Scientist: The target is a cytotoxin from Mycoplasmatota: MRYEILFSSRFKKSFTKLQDAEKKIFYEKLSLFIENHKHPSLRSKKIKGSKILFESSINMSIRIIWTYHDENLIIKLDIGHHDILKRL

The starting binder is this nanobody: QVQLQESGGGLVQAGGSLRLSCAVSGITVSTAVMYWYRQAPGKQRELVAIILYPGFKIYADSAKGRFTISRDNTKNTVYLQMDNLKPEDTAVYYCNAALRGRDYWGQGTQVTVSS

Predicted starting complex, target first:
Amino acid sequence: MRYEILFSSRFKKSFTKLQDAEKKIFYEKLSLFIENHKHPSLRSKKIKGSKILFESSINMSIRIIWTYHDENLIIKLDIGHHDILKRL
Amino acid sequence: QVQLQESGGGLVQAGGSLRLSCAVSGITVSTAVMYWYRQAPGKQRELVAIILYPGFKIYADSAKGRFTISRDNTKNTVYLQMDNLKPEDTAVYYCNAALRGRDYWGQGTQVTVSS
Repeated sequence: MRYEILFSSRFKKSFTKLQDAEKKIFYEKLSLFIENHKHPSLRSKKIKGSKILFESSINMSIRIIWTYHDENLIIKLDIGHHDILKRL
Repeated sequence: QVQLQESGGGLVQAGGSLRLSCAVSGITVSTAVMYWYRQAPGKQRELVAIILYPGFKIYADSAKGRFTISRDNTKNTVYLQMDNLKPEDTAVYYCNAALRGRDYWGQGTQVTVSS
């Protein structure tokens, strides 16, 4: 069963700061995430010290922070270069 | 060789409808992220709609509720159904495919909405 995906206000604001090429890479990775959020190329993992937050990789430098909300819903919380993890 | 060719543009009165088509060869539309963009005179090209590999759709705020992106995998074609058109929708509409870091564009089709 595939999850429905919502984007937080913080995600949307951070997303506008990405380059166009980075946004297109995000949409390709989002396609993989929708098919299988555990796909190996996403390198999804739980964030150390968090009970509910996960990170996935868009490329070598860009990360997405996300969480399960319900059985059928995932919320994308933020996107950006690796140092967004310092702000958690 | 990858080719994208838009069609279905034209002149329509406000409140009317048009269906744009993007015929694609050289790649399979179900394996690419497919986009519709538009560019009005004197403005930057702007995103209108996206259809992802699994068929999920994402719309710009200006398009929500009025435009529908779709695809027909057997015809390798992407569509943009535009309803309740407004003069501000007047633009050249472009089909775009992104696959493995490559970017492919069509030549565009003119949509003109008269009041």

All structures and changes in binding here are computed, not measured.

Would you expect L52->H/F56->Q to help the nanobody engage the target?

Colleague: No, it should hinder engagement severely. Numbering each chain sequentially, both positions lie in the binder's CDR2, where L52 rests against target Y27 and L30, and F56 against target I34. The variant has no reliable pose. Polar side chains probably suit this hydrophobic patch poorly, though the two effects can't be separated.

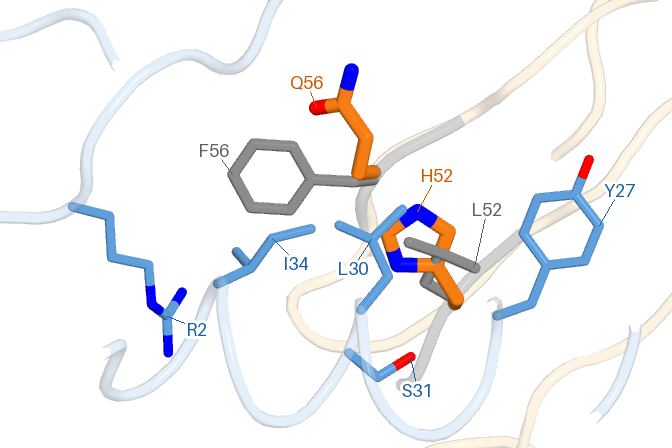
L52->H/F56->Q overlaid on the starting pose near target Y27, L30 and I34, with old side chains gray, new ones orange and target residues blue. In every panel, a dashed line is a polar contact in that particular model; only those that persist from model to model count as bonds in the text.

Scientist: Does L52->I alone make it a weaker binder?

Colleague: Yes, it's predicted to be far weaker, with no dependable placement on the target. Isoleucine is hydrophobic too but branches closer to the backbone, so the fit against target Y27 and L30 seems to depend on shape.

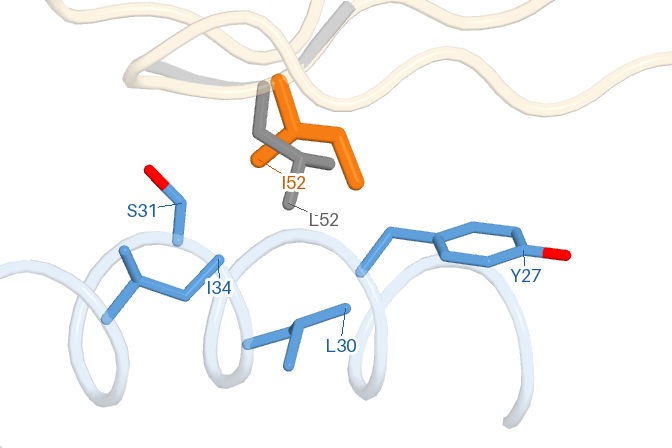
L52->I beside target Y27, L30, S31 and I34.

Scientist: How's binding affected by L99->A?

Colleague: It isn't, really, in the prediction. This CDR3 leucine only grazes target E28, as does alanine, so there's apparently little to lose. The starting design remains the parent.

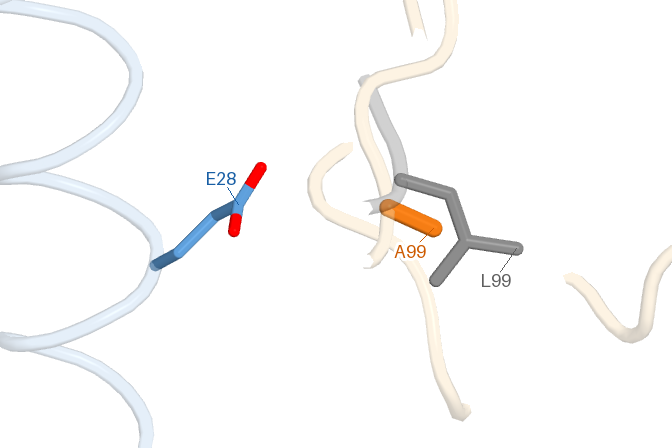
L99->A beside target E28.

Scientist: Does Y35->W/L52->T bring about stronger binding than the parent's?

Colleague: No, predicted binding weakens sharply, and the pose becomes uncertain. Binder Y35, in CDR1, lies against target K24 and Y27, so both substitutions alter residues that meet target Y27. Tryptophan may crowd the site, while threonine is shorter and more polar than leucine.

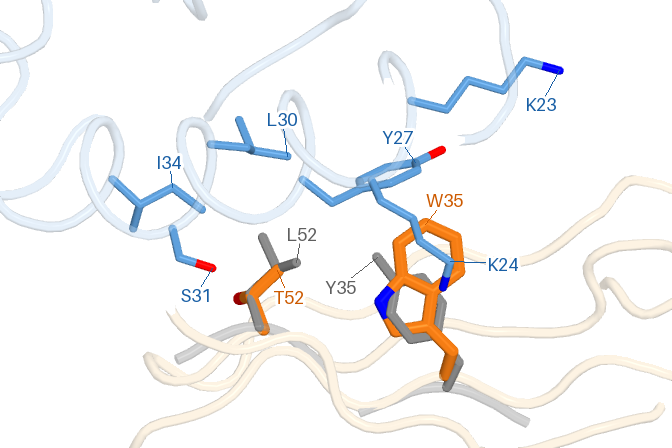
Y35->W/L52->T near target K24, Y27 and L30.

Scientist: What happens to affinity when I50->R/L52->H is introduced?

Colleague: Predicted affinity falls steeply. Both CDR2 residues offer hydrocarbon surfaces to target Y27 in the parent. Burying a charged arginine and a polar histidine there is plausibly costly, but there's no trustworthy pose to show it.

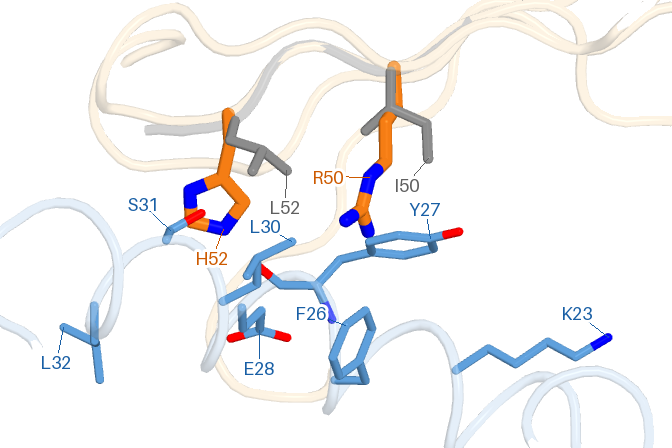
I50->R/L52->H overlaid on the parent's pose near target F26, Y27 and L30.

Scientist: Would you expect Y35->A to help engagement?

Colleague: No, it should hinder it greatly. Alanine removes the ring that lies against target K24 and Y27, and no clear binding arrangement remains. Since this is a lone substitution, it suggests the tyrosine matters in its own right.

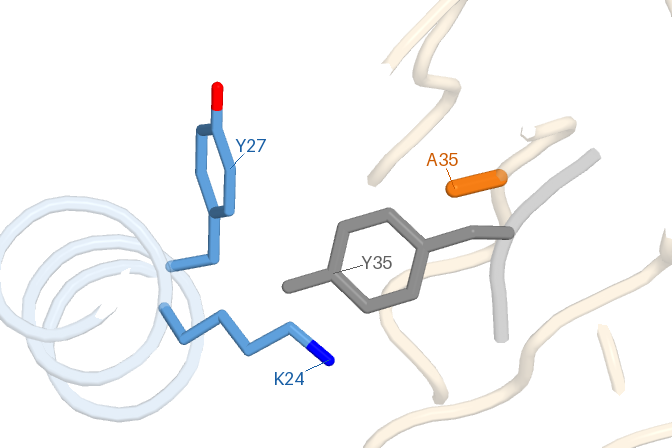
Y35->A beside target K24 and Y27.

Scientist: Does V33->A/D103->R weaken the binder?

Colleague: Yes, by a wide predicted margin, leaving no settled pose. Binder V33 in CDR1 touches target Y27 and E28, and binder D103 in CDR3 forms a salt bridge with target K24. Arginine would put like charges together and alanine would trim the packing; either or both could be responsible.

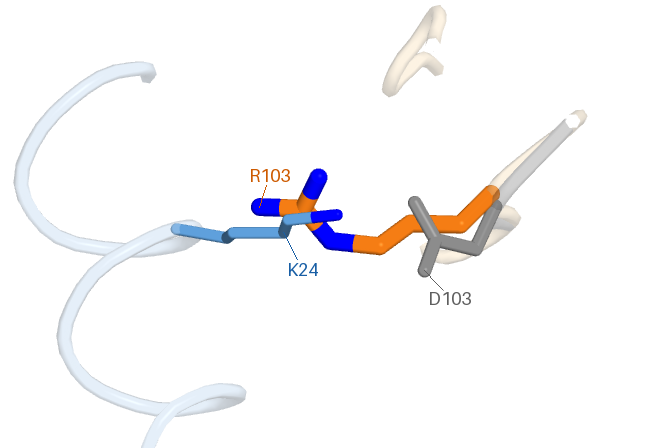
D103->R overlaid on the parent's pose beside target K24.

Scientist: How's binding affected by Y53->I/P54->G?

Colleague: Positively, in the prediction, and this variant becomes the parent. In CDR2, I53 keeps the tyrosine's contact with target S31 and adds a backbone hydrogen bond to it. Binder P54 touches target S31, I34 and E35, whereas glycine makes no consistent contact here. Its flexibility may let the loop settle into that hydrogen bond, but neither substitution can be credited alone.

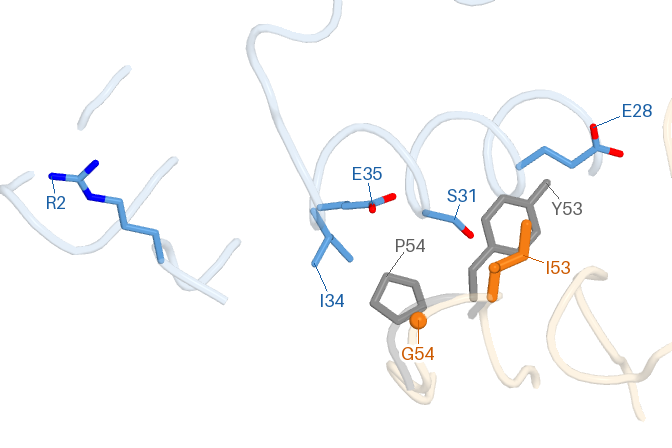
Y53->I/P54->G near target R2, S31, I34 and E35.

Scientist: Does V33->P/L52->N give stronger binding than this new parent's?

Colleague: No, modelled binding weakens drastically, and the variant can't be placed reliably. Binder L52 now touches target S31 as well as Y27 and L30, and asparagine would bring a polar amide into that mostly nonpolar contact. Proline might also distort CDR1 beside target Y27 and E28.

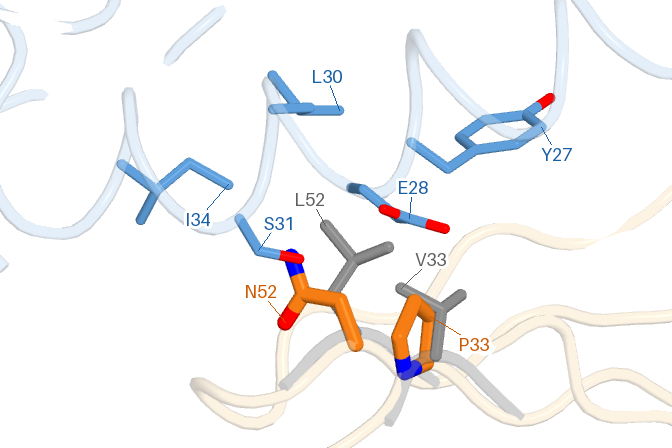
V33->P/L52->N overlaid on the parent's pose near target Y27, E28 and L30.

Scientist: What happens to affinity with Y35->E?

Colleague: Computed affinity falls a long way. A glutamate near target K24 might look like a salt bridge partner, but no convincing pose emerges. A negative charge apparently can't replace the ring's broad contact with target K24 and Y27.

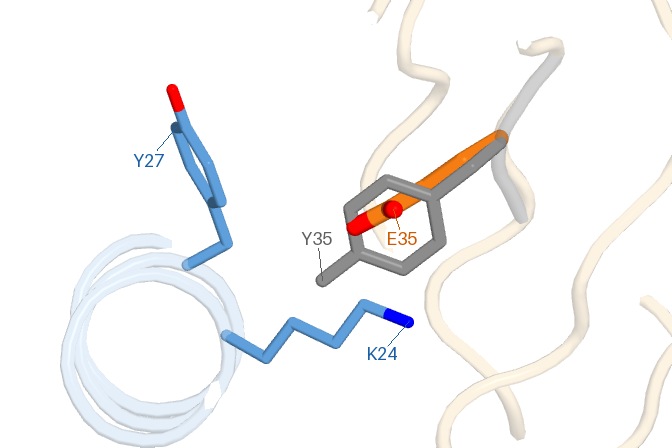
Y35->E overlaid on the parent's pose beside target K24 and Y27.

Scientist: Would you expect L52->W to help the binder engage?

Colleague: No, it should hinder engagement badly, and the pose is unresolved. Tryptophan offers more hydrophobic surface, but is probably too bulky for the space leucine fills against target Y27, L30 and S31.

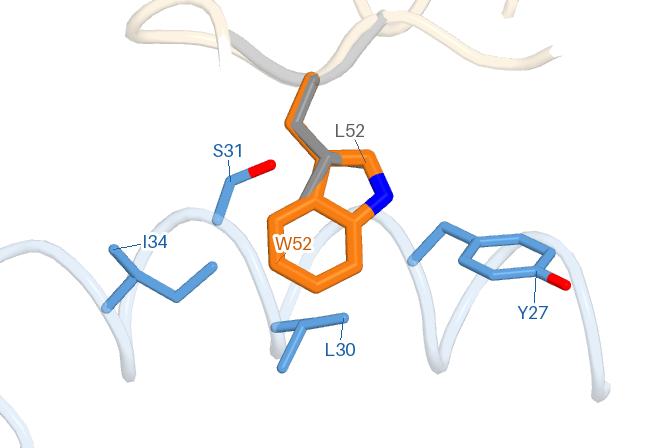
L52->W overlaid on the parent's pose near target Y27, L30 and S31.

Scientist: Does F56->Y make it a weaker binder?

Colleague: No, a stronger one is predicted, and Y56 is carried forward. The ring keeps its contact with target I34 and now also meets E4 and I5 on a target strand, with hydrogen bonds to E4 and the backbone of I5. Tyrosine adds only a hydroxyl, which likely anchors the ring to polar partners at the edge of the hydrophobic patch.

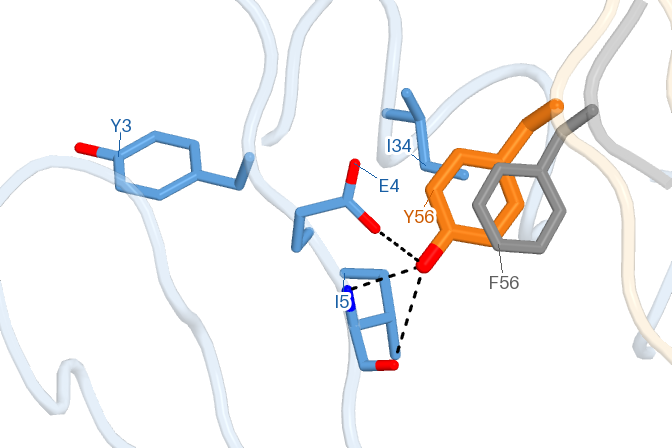
F56->Y beside target Y3, E4, I5 and I34.

Scientist: How's binding affected by Y56->K/N96->Y?

Colleague: Very negatively, by the prediction. Binder K56 still touches target I34 but loses the contacts with target E4 and I5. In CDR3, Y96 keeps asparagine's hydrogen bond to target K24 and adds packing against it. However, binder Y35 and D103 lose their contacts with that lysine, including the salt bridge. The larger ring may displace them, but with both sites disturbed the cost can't be apportioned.

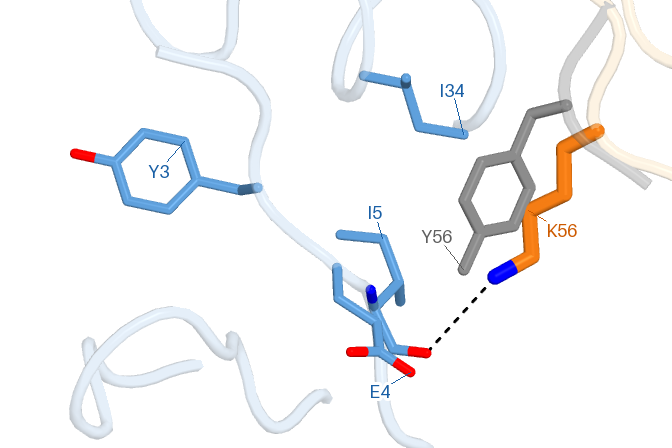
Y56->K beside target Y3, E4, I5 and I34.

Scientist: Does L52->S/A98->Y bring about stronger binding than the parent's?

Colleague: No, binding is expected to weaken greatly, with no well-defined pose. Serine would leave much of leucine's space by target Y27 and L30 empty. Binder A98, in CDR3, already touches target K24, so a tyrosine there may lack room.

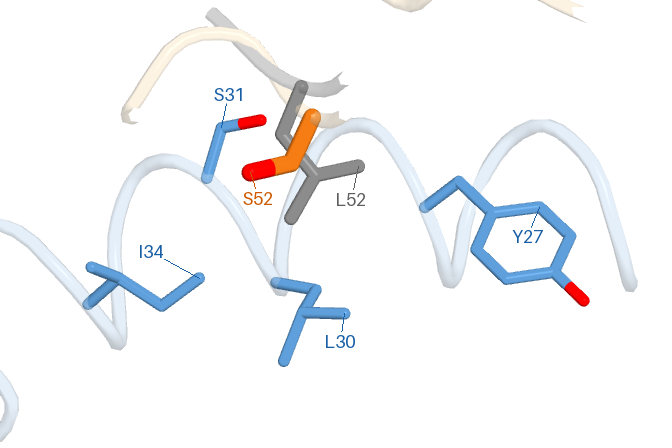
L52->S beside target Y27, L30, S31 and I34.

Scientist: What happens to affinity when Y35->V goes in?

Colleague: Predicted affinity drops heavily, and the binder's placement is unclear. Valine is hydrophobic, but probably too short to span target K24 and Y27 as tyrosine does.

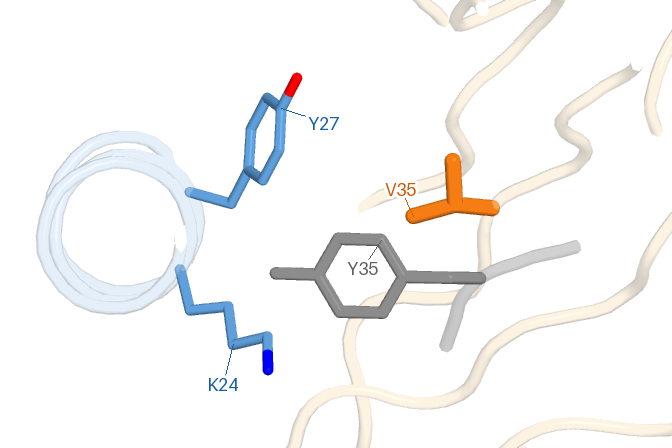
Y35->V beside target K24 and Y27.

Scientist: Would you expect I58->Y to help engagement?

Colleague: No, it should hinder it. Binder I58, in CDR2, nestles against target F7 and Y27, whereas tyrosine meets target L30 instead. Binder Y56 also loses its hydrogen bonds to target E4 and the I5 backbone, suggesting that extra bulk at 58 unsettles its neighbour.

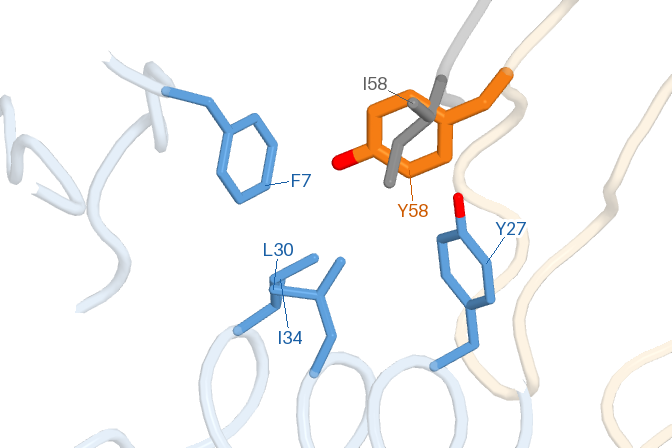
I58->Y near target F7, Y27, L30 and I34.

Scientist: Does I53->V/I58->V make the binder weaker?

Colleague: Yes, weaker in the prediction. Binder V53 preserves the packing and backbone hydrogen bond with target S31. Binder V58, though, has no lasting target contact, and Y56 loses its hydrogen bond to target E4. That points toward the shortened side chain at 58, although no variant isolates it.

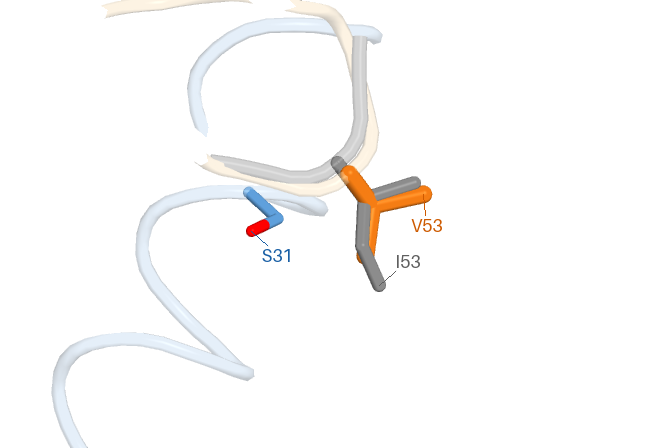
I53->V beside target S31.

Scientist: How's binding affected by I58->L?

Colleague: Predicted binding is about the same, so the parent keeps I58. Leucine loses target F7 but still reaches target Y27, which suggests that an aliphatic side chain of this size is enough.

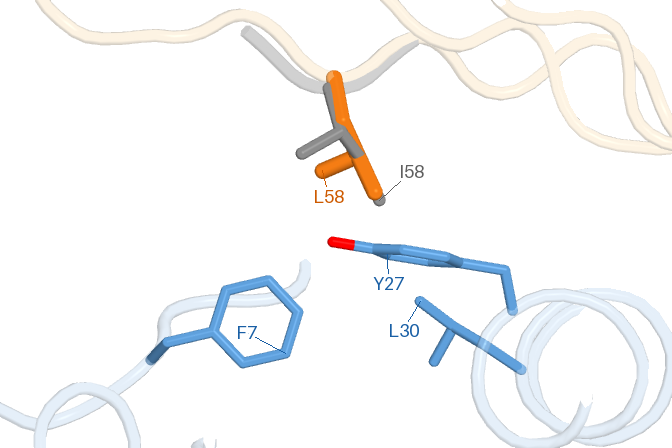
I58->L near target F7, Y27 and L30.

Scientist: Which design comes out best overall?

Colleague: The one carrying Y53->I/P54->G/F56->Y. It's predicted to bind better than the start, with moderate confidence in the modelled interface. Its sequence is: QVQLQESGGGLVQAGGSLRLSCAVSGITVSTAVMYWYRQAPGKQRELVAIILIGGYKIYADSAKGRFTISRDNTKNTVYLQMDNLKPEDTAVYYCNAALRGRDYWGQGTQVTVSS

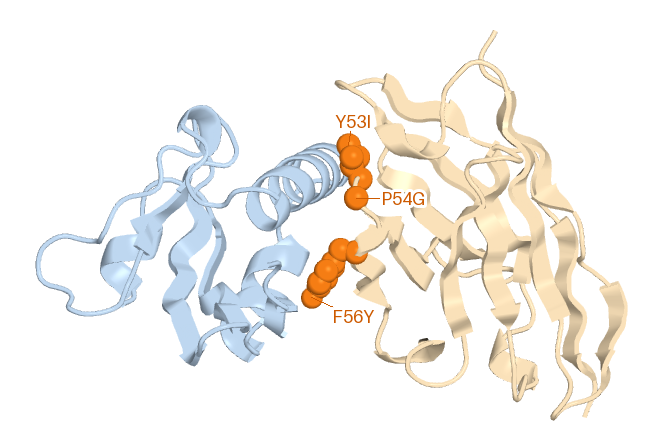
The whole final complex, with the target pale blue, the binder pale orange and the side chains changed by Y53->I/P54->G/F56->Y as orange spheres.

Scientist: So what does this target want from a binder?

Colleague: The predictions favor a close hydrophobic fit around target Y27, supplied by binder V33, Y35, I50, L52 and I58. Position 52 appears to need leucine's shape, since isoleucine or tryptophan alone is very costly. Position 35 prefers tyrosine to small or acidic side chains, and 58 accepts isoleucine or leucine. Target K24 is held by packing from binder Y35, framework Y37 and A98, a hydrogen bond from N96 and a salt bridge from D103.

The predicted gains lie in the binder's CDR2. Tyrosine at 56 combines ring packing with hydrogen bonds to target E4 and I5. Binder I53 and G54 are favored as a pair, and in the final model their backbones hydrogen bond to target S31 and R2, respectively.

The predictions argue against replacing binder L52 or Y35, or putting a bulky ring at 58. Less certainly, because the evidence comes from paired substitutions, they also discourage shortening 58, adding charge at 50 or 56, and placing bulk or positive charge beside target K24.